Nanobody substitutions against a RelE/ParE family toxin

Target, a type II toxin-antitoxin system RelE/ParE family toxin from Chitinophagaceae, possibly one domain of it: MIYNVVFSDRSRKELEESWAWYEERQYGLGDRFSEAVINVIEQIETDPDKGLSRNTRFREAIVKTFPFLVIYRVDKQDKVIFIHSIFHSNRNPRGKYKV

Starting nanobody (VHH): QVQLQESGGGSVQAGGSLTLSCAASGYTSSILIMGWFRQAPGKENEGVAAIKLLIGRTTYADSVKGRFTISRDNAKDTVYLRMNSLKPEDTAIYYCASLTRRLGGGPRKIYWGQGTQVTVSS

Predicted complex (target, then binder):
């Protein structure tokens, strides 16, 4: 099953900001972070329902090595994986699902 | 499956400029990296420039830094290679390439364009 992966405006901005934060600390570390996110997306495509369901809309998948969650939903009819947020685990969880 | 179509090659005198385009079609949401390789006669294929599409990070071969710029149209599946201050040593067939993410548990794949000739005369 091949899915189209779509990043929300929020998740794209979060990814760019977090990439820059890591890259500023060490050259190449931002790239390692973005690769870890890509690996999670590849795992989601293989088994979209594997992520922990927290509510009826969203699932969460852990980003290895980095303290982030990929918060996503799956539209199986249209074959879309929608990445809502690349969420830093230490942030207030009340913000996980805000639009 | 991804298909790549290069354009913009041609002949120019040393010191001149050319811009190459590479348009991707097919399952383009899977593309992680697009870039340019070149092969001069009798030489091995050489990476020239690449852009990671998710974050926009660019990389360049040392031989082209400061002269070549890779860019992307944010709304399109097209990348460009702007080549300034061309030298005879830049004469080569230039290939667009893309690296896709894993699909269906398979390996990441590289897709290649057909190549476009760039000739720089003295």
């Amino acid at each position: 099953m091949i899915y189209n992966v779509v990043f929300s405006d929020r998740s794209r901005k979060e990814l760019e900001e977090s990439w820059a934060w890591y890259e500023e600390r060490q050259y190449g570390l931002g790239d390692r972070f973005s690769e870890a996110v890509i690996n999670v997306i590849e795992q989601i495509e293989t088994d979209p329902d594997k992520g922990l369901s927290r509510n009826t809309r969203f699932r969460e998948a852990i980003v290895k090595t980095f303290p982030f969650l990929v918060i996503y939903r799956v539209d199986k009819q249209d074959k879309v994986i929608f990445i809502h947020s690349i969420f830093h685990s230490n942030r207030n969880p009340r913000g996980k699902y805000k639009v | 499956q991804v298909q790549l179509q290069e354009s913009g090659g041609g002949s120019v005198q040393a010191g001149g400029s050319l811009t190459l385009s590479c348009a991707a079609s097919g399952y383009t949401s899977s593309i992680l990296i697009m870039g340019w390789f070149r092969q001069a006669p009798g030489k091995e294929n050489e990476g020239v420039a690449a852009i990671k599409l998710l974050i926009g990070r660019t990389t360049y071969a040392d031989s082209v830094k400061g002269r070549f710029t890779i860019s992307r149209d944010n709304a399109k599946d097209t990348v460009y290679l702007r080549m300034n201050s061309l030298k005879p040593e830049d004469t080569a067939i230039y290939y667009c390439a893309s690296l896709t993410r894993r699909l269906g548990g398979g390996p990441r794949k590289i897709y290649w364009g057909q190549g476009t000739q760039v000739t720089v005369s003295s």

The site spans the target's N-terminal residues, the adjoining strand and a helical face. It combines hydrophobic side chains (Phe7, Leu15, Trp19, Ile38) with acidic ones (Glu23, Asp31, Glu35, Glu42, Glu45), and all three nanobody CDR loops reach it. Numbering is sequential along each chain and follows no antibody scheme.

Every structure and outcome here is a computed prediction, and nothing is measured. Each trial makes substitutions in the baseline, the best nanobody so far, and is judged against it.

Trial 1. Arg101Lys + Gly105Glu is predicted to be severely harmful. In the baseline, CDR3 Arg101 hydrogen-bonds to the backbone of target Tyr3, packs against Val5 and Glu42, and forms a salt bridge with Glu45, while binder Gly105 only grazes target Thr46. The variant has no reliable binding mode. Lysine keeps the charge but lacks arginine's broad hydrogen-bonding group, and glutamate adds negative charge near an acidic surface, so either could be responsible.

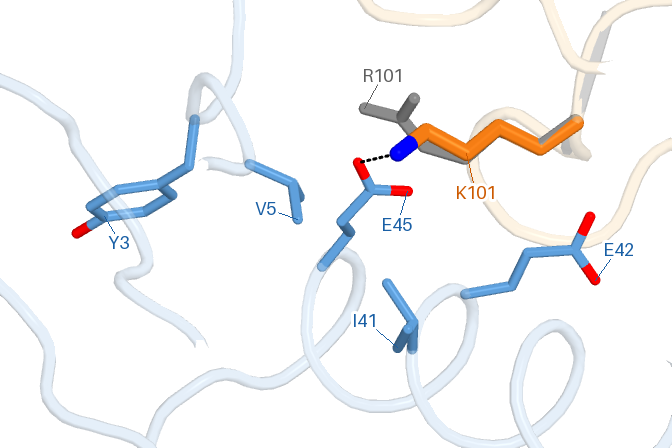
Arg101Lys near target Tyr3, Val5, Glu42 and Glu45, with the old side chain gray, the new one orange and target residues blue. Here and below, any dashes link polar atoms that lie close in one sampled model; the discussion ignores those that don't recur across predictions.

Trial 2. Leu32Val + Arg108Gly is also predicted to do great harm. CDR1 Leu32 rests on target Ile38, and CDR3 Arg108 pairs with target Glu35 and Glu42 and hydrogen-bonds to Asn39. The model cannot place the variant with confidence. Glycine can make none of those side-chain bonds, which is a plausible cause, although the shorter valine may contribute.

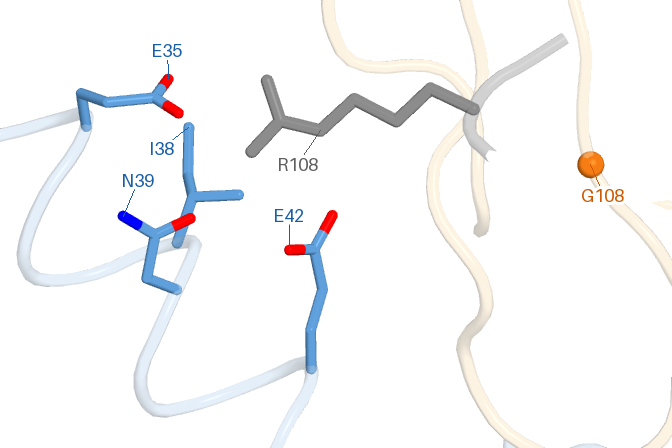
Arg108Gly, laid onto the baseline pose, with target Glu35, Ile38, Asn39 and Glu42.

Trial 3. For Leu32Ser + Leu103Ser, the prediction is strongly harmful. Binder Leu32 covers target Ile38, whereas CDR3 Leu103 just brushes target Ile2 and Glu45. With small polar side chains at both positions, no dependable pose emerges. Lost hydrophobic packing may explain this, but the two effects cannot be separated.

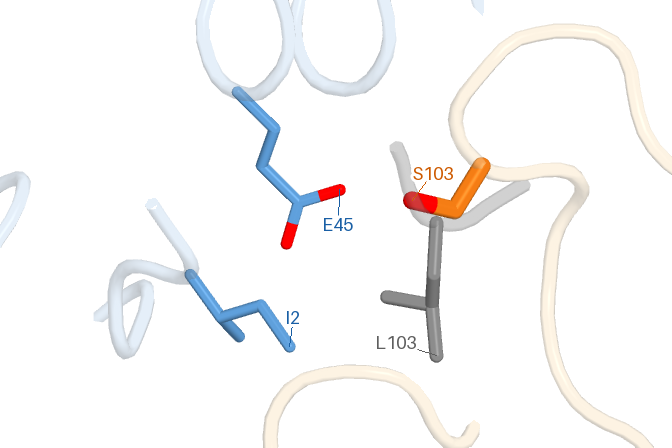
Leu103Ser beside target Ile2 and Glu45.

Trial 4. Arg57Lys + Arg101His is predicted to be very harmful. CDR2 Arg57 lies against the target's Trp19, Tyr27 and Asp31, forms salt bridges with Glu23 and Asp31, and hydrogen-bonds to that tyrosine. The variant's placement is uncertain. Lysine lacks the flat group that suits aromatic neighbours, and the shorter, mostly neutral histidine is unlikely to preserve the bridge from binder position 101 to target Glu45.

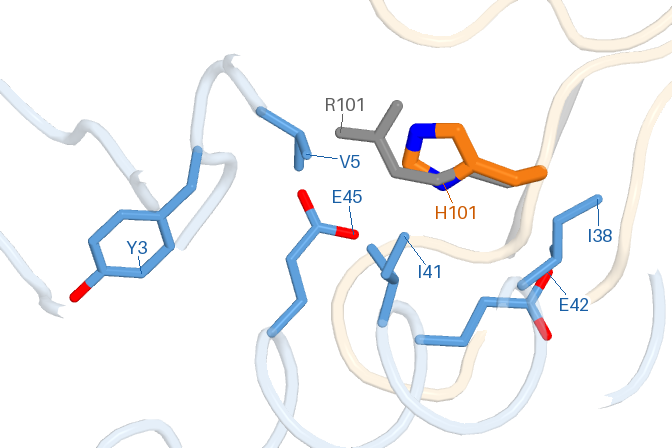
Arg101His, laid onto the baseline pose, with target Tyr3, Val5, Glu42 and Glu45.

Trial 5. Tyr27Gln + Gly104Ser is predicted to be helpful. The binder's Tyr27, in CDR1, packs on target Ile2, Tyr3 and Asn4 and hydrogen-bonds to the backbone of the last two; Gln27 retains only the Ile2 packing. In CDR3, Ser104 gains a hydrogen bond to the backbone of target Met1, where glycine has no steady contact. That bond may outweigh the losses, but neither substitution is tested alone. Both enter the baseline.

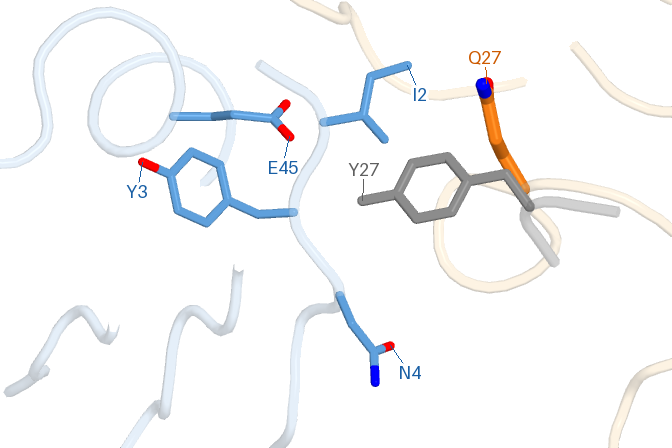
Tyr27Gln beside target Ile2, Tyr3, Asn4 and Glu45.

Trial 6. Arg102His is predicted to be severely harmful. CDR3 Arg102 holds target Glu42 through packing, a salt bridge and a backbone hydrogen bond. Histidine leaves the complex without a convincing pose, which suggests that this glutamate needs a long, positively charged partner.

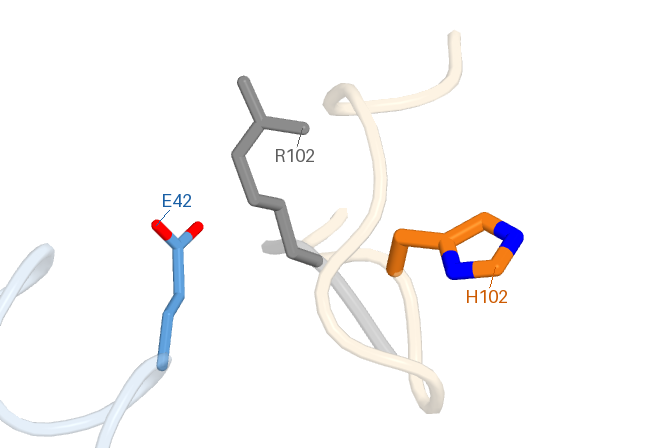
Arg102His, laid onto the baseline pose, with target Glu42.

Trial 7. Leu54Tyr comes out as harmful in the prediction. CDR2 Leu54 sits among target Phe7, Leu15 and Ile38, and tyrosine keeps Phe7 and Ile38 but loses Leu15. Binder Ser29 gains a hydrogen bond to the backbone of target Tyr3, while binder Arg57 loses both salt bridges and its packing on target Tyr27. The larger ring probably shifts CDR2, disturbing contacts beyond its own.

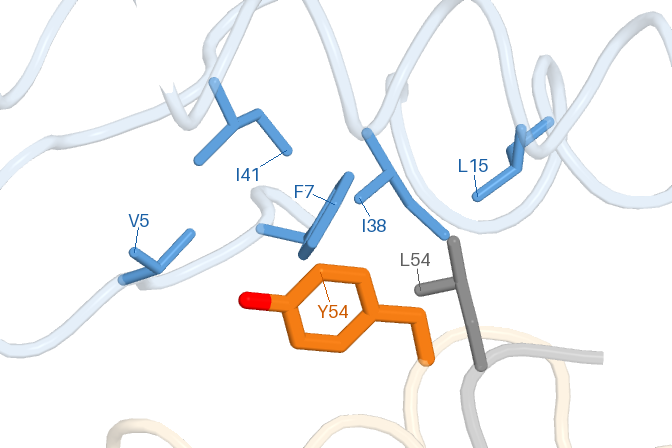
Leu54Tyr among target Phe7, Leu15, Ile38 and Ile41.

Trial 8. Leu103Gly is predicted to be harmless, with no real gain. In this baseline Leu103 packs on target Ile2, whereas glycine only grazes Met1. New packing of binder Arg101 on target Ile41, and of binder Ser104 on target Met1, may offset the loss. The baseline keeps leucine.

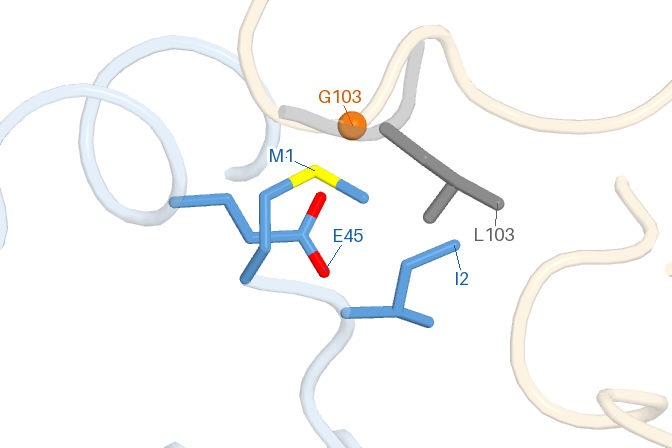
Leu103Gly near target Met1, Ile2 and Glu45.

Trial 9. Leu32Trp + Leu54Phe is predicted to be highly harmful. Both binder leucines contact target Ile38, and Leu54 also reaches Phe7 and Leu15. No trustworthy arrangement is found with the aromatic replacements. They remain hydrophobic, so crowding is a likely explanation, in keeping with the tyrosine in trial 7.

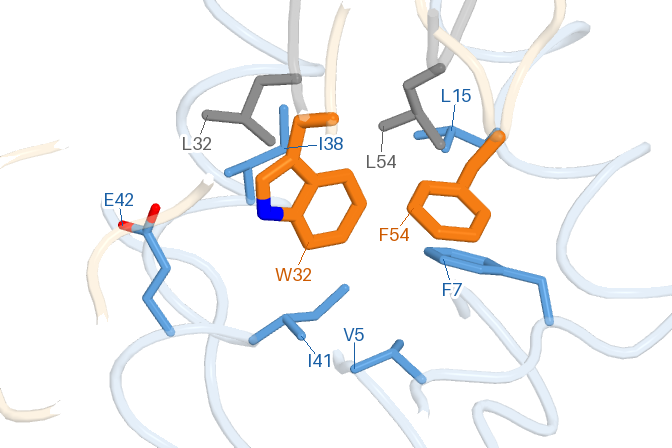
Leu32Trp + Leu54Phe near target Phe7, Leu15, Ile38 and Glu42.

Trial 10. With Arg102Asn, the predicted effect is very harmful. The pose that sets binder Arg102 against target Glu42 gives way to an uncertain one. Asparagine can donate hydrogen bonds but is short and neutral, so, as with histidine, polarity alone appears insufficient.

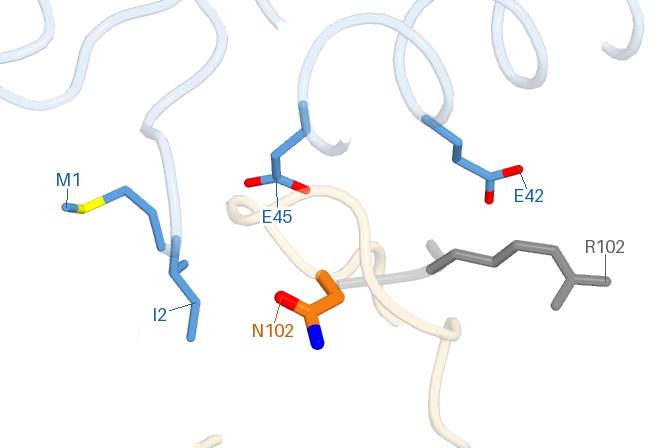
Leu-adjacent CDR3 substitution Arg102Asn, laid onto the baseline pose, with target Met1, Ile2, Glu42 and Glu45.

Trial 11. Leu32Ile is predicted to be helpful. Both side chains pack on target Ile38, so the contacts do not explain the gain. Isoleucine has the same volume but branches closer to the backbone, which might improve the fit or steady CDR1. Ile32 joins the baseline.

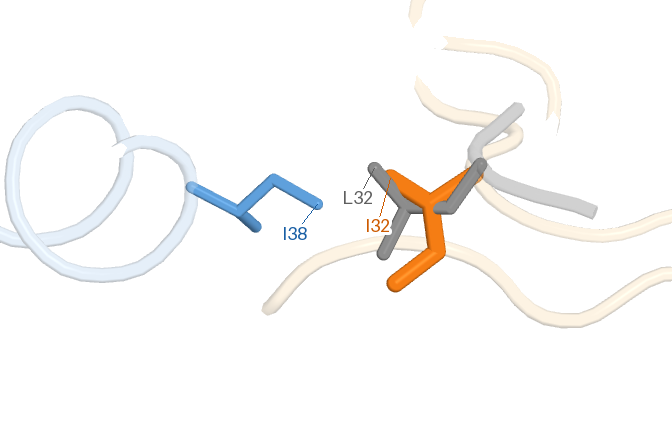
Leu32Ile against target Ile38.

Trial 12. Leu103Gly, now made alongside Ile32, is predicted to be strongly harmful. As in trial 8, packing on target Ile2 is replaced by a faint touch on Met1, but this time no compensating contacts appear. The local change is the same and does not account for so large a difference. A substitution tolerated in one baseline need not be tolerated in the next.

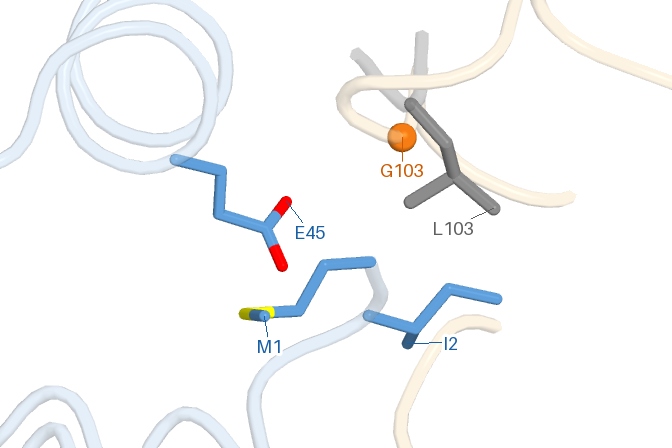
Leu103Gly with target Met1, Ile2 and Glu45.

Trial 13. Arg57Ala is predicted to be severely harmful. Alanine still touches target Trp19 but gives up the packing on target Tyr27 and Asp31 and the salt bridges to Glu23 and Asp31. Binder Leu54 also loses a backbone hydrogen bond to target Arg12, and binder Arg101 picks up packing on target Val5. This single substitution isolates Arg57, whose value probably lies in serving aromatic and acidic neighbours at once.

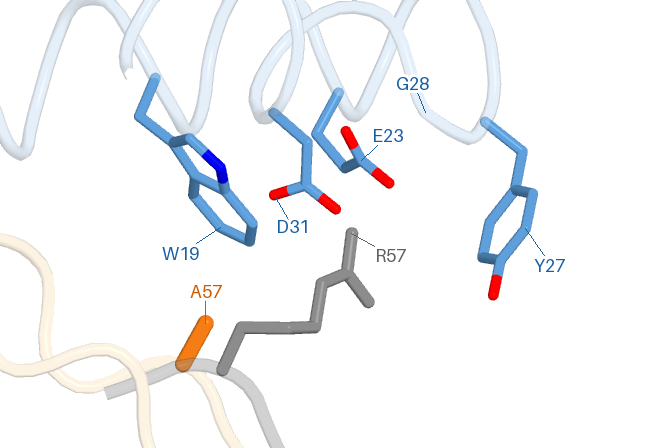
Arg57Ala near target Trp19, Glu23, Tyr27 and Asp31.

Trial 14. Great harm is predicted for Arg57Phe + Arg108Asp. The two binder arginines normally pair with target Glu23, Asp31, Glu35 and Glu42, and the variant cannot be positioned reliably. Phenylalanine offers a ring but no charge, and aspartate would face acids likely to repel it. Their separate costs are unknown.

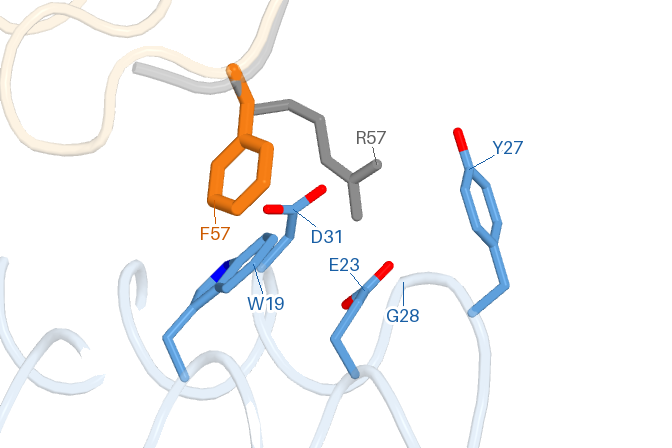
Arg57Phe, laid onto the baseline pose, with target Trp19, Glu23, Tyr27 and Asp31.

Trial 15. Gly105Ala is predicted to be harmful. Glycine's light touch on target Thr46 disappears, and binder Arg57 stops packing on target Asp31. These small changes explain little. CDR3 may need a backbone shape here that glycine adopts more easily.

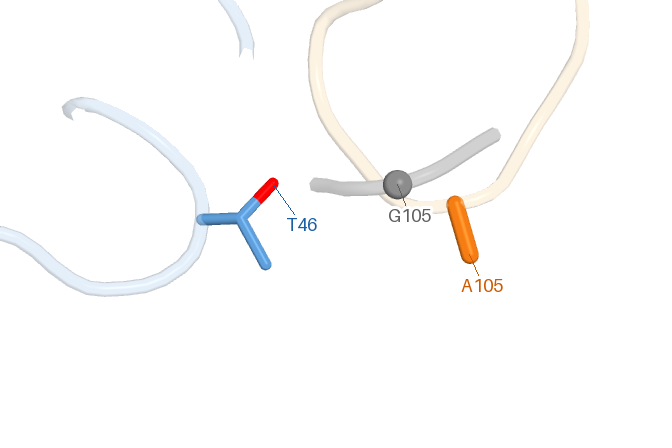
Gly105Ala near target Thr46.

Trial 16. Leu54Gly + Leu103Pro is very harmful by prediction. Binder Leu54 packs on target Phe7, Leu15 and Ile38 and bonds through its backbone to Arg12, while binder Leu103 packs on target Ile2. The variant yields no credible pose. Glycine would leave the hydrophobic patch uncovered and proline could distort CDR3, and either might be enough.

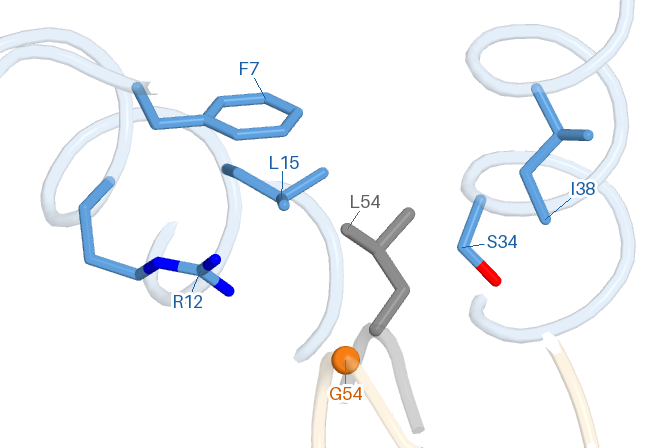
Leu54Gly, laid onto the baseline pose, with target Phe7, Arg12, Leu15 and Ile38.

Trial 17. Leu99Lys + Leu103Gly is predicted to be helpful. CDR3 position 99 has no steady target contact before or after, and Gly103 trades packing on target Ile2 for glancing contacts with Met1, Ile2, Glu45 and Thr46. Binder Ser30 replaces Gln27 against target Ile2, binder Leu54 adds target Ser34, and binder Arg101 adds target Ile38. Since Leu103Gly alone is strongly harmful in this same baseline, Lys99 makes the difference, perhaps through loop shape or long-range attraction to the acidic face. Its effect without Gly103 is untested. Both substitutions are kept.

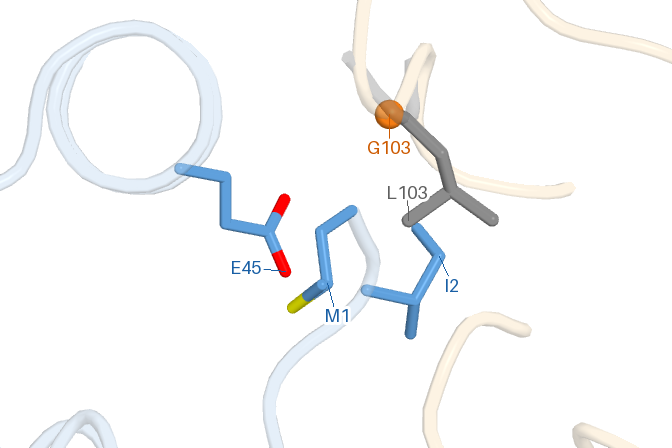
Leu103Gly beside target Met1, Ile2 and Glu45.

The best design overall carries Tyr27Gln + Leu32Ile + Leu99Lys + Leu103Gly + Gly104Ser. It is predicted to be far better than the starting nanobody, and its interface is modelled with confidence.

Final nanobody: QVQLQESGGGSVQAGGSLTLSCAASGQTSSIIIMGWFRQAPGKENEGVAAIKLLIGRTTYADSVKGRFTISRDNAKDTVYLRMNSLKPEDTAIYYCASKTRRGSGGPRKIYWGQGTQVTVSS

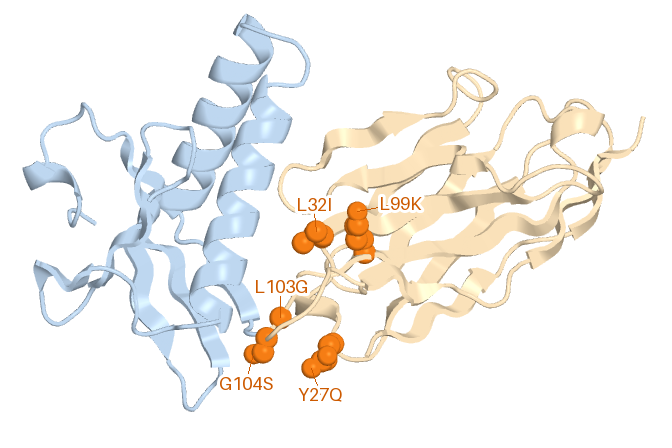
The whole final complex, with the target pale blue, the binder pale orange and side chains that differ from the start as orange spheres.

Against this target, the predictions favor long, positively charged side chains facing the acids. The firmest evidence is for binder Arg57, at target Trp19, Glu23, Tyr27 and Asp31, and for binder Arg102, at target Glu42. Binder Arg101, at target Tyr3 and Glu45, and Arg108, at target Glu35, Asn39 and Glu42, also look important, though each is changed only in pairs. Binder Lys52 pairs with target Asp31 and is never varied.

On the hydrophobic patch, the predictions favor medium-sized aliphatic residues: binder Ile32 on target Ile38, and binder Leu54 on target Phe7, Leu15 and Ile38, with the untested Ile55 covering Leu15 and Trp19. Near the target's N-terminus they favor binder Gln27 together with Ser104, a glycine at 105, and Gly103 when accompanied by Lys99. They disfavor designs that replace the interface arginines, put acids in CDR3, or bring aromatic or very small side chains to binder positions 32 and 54.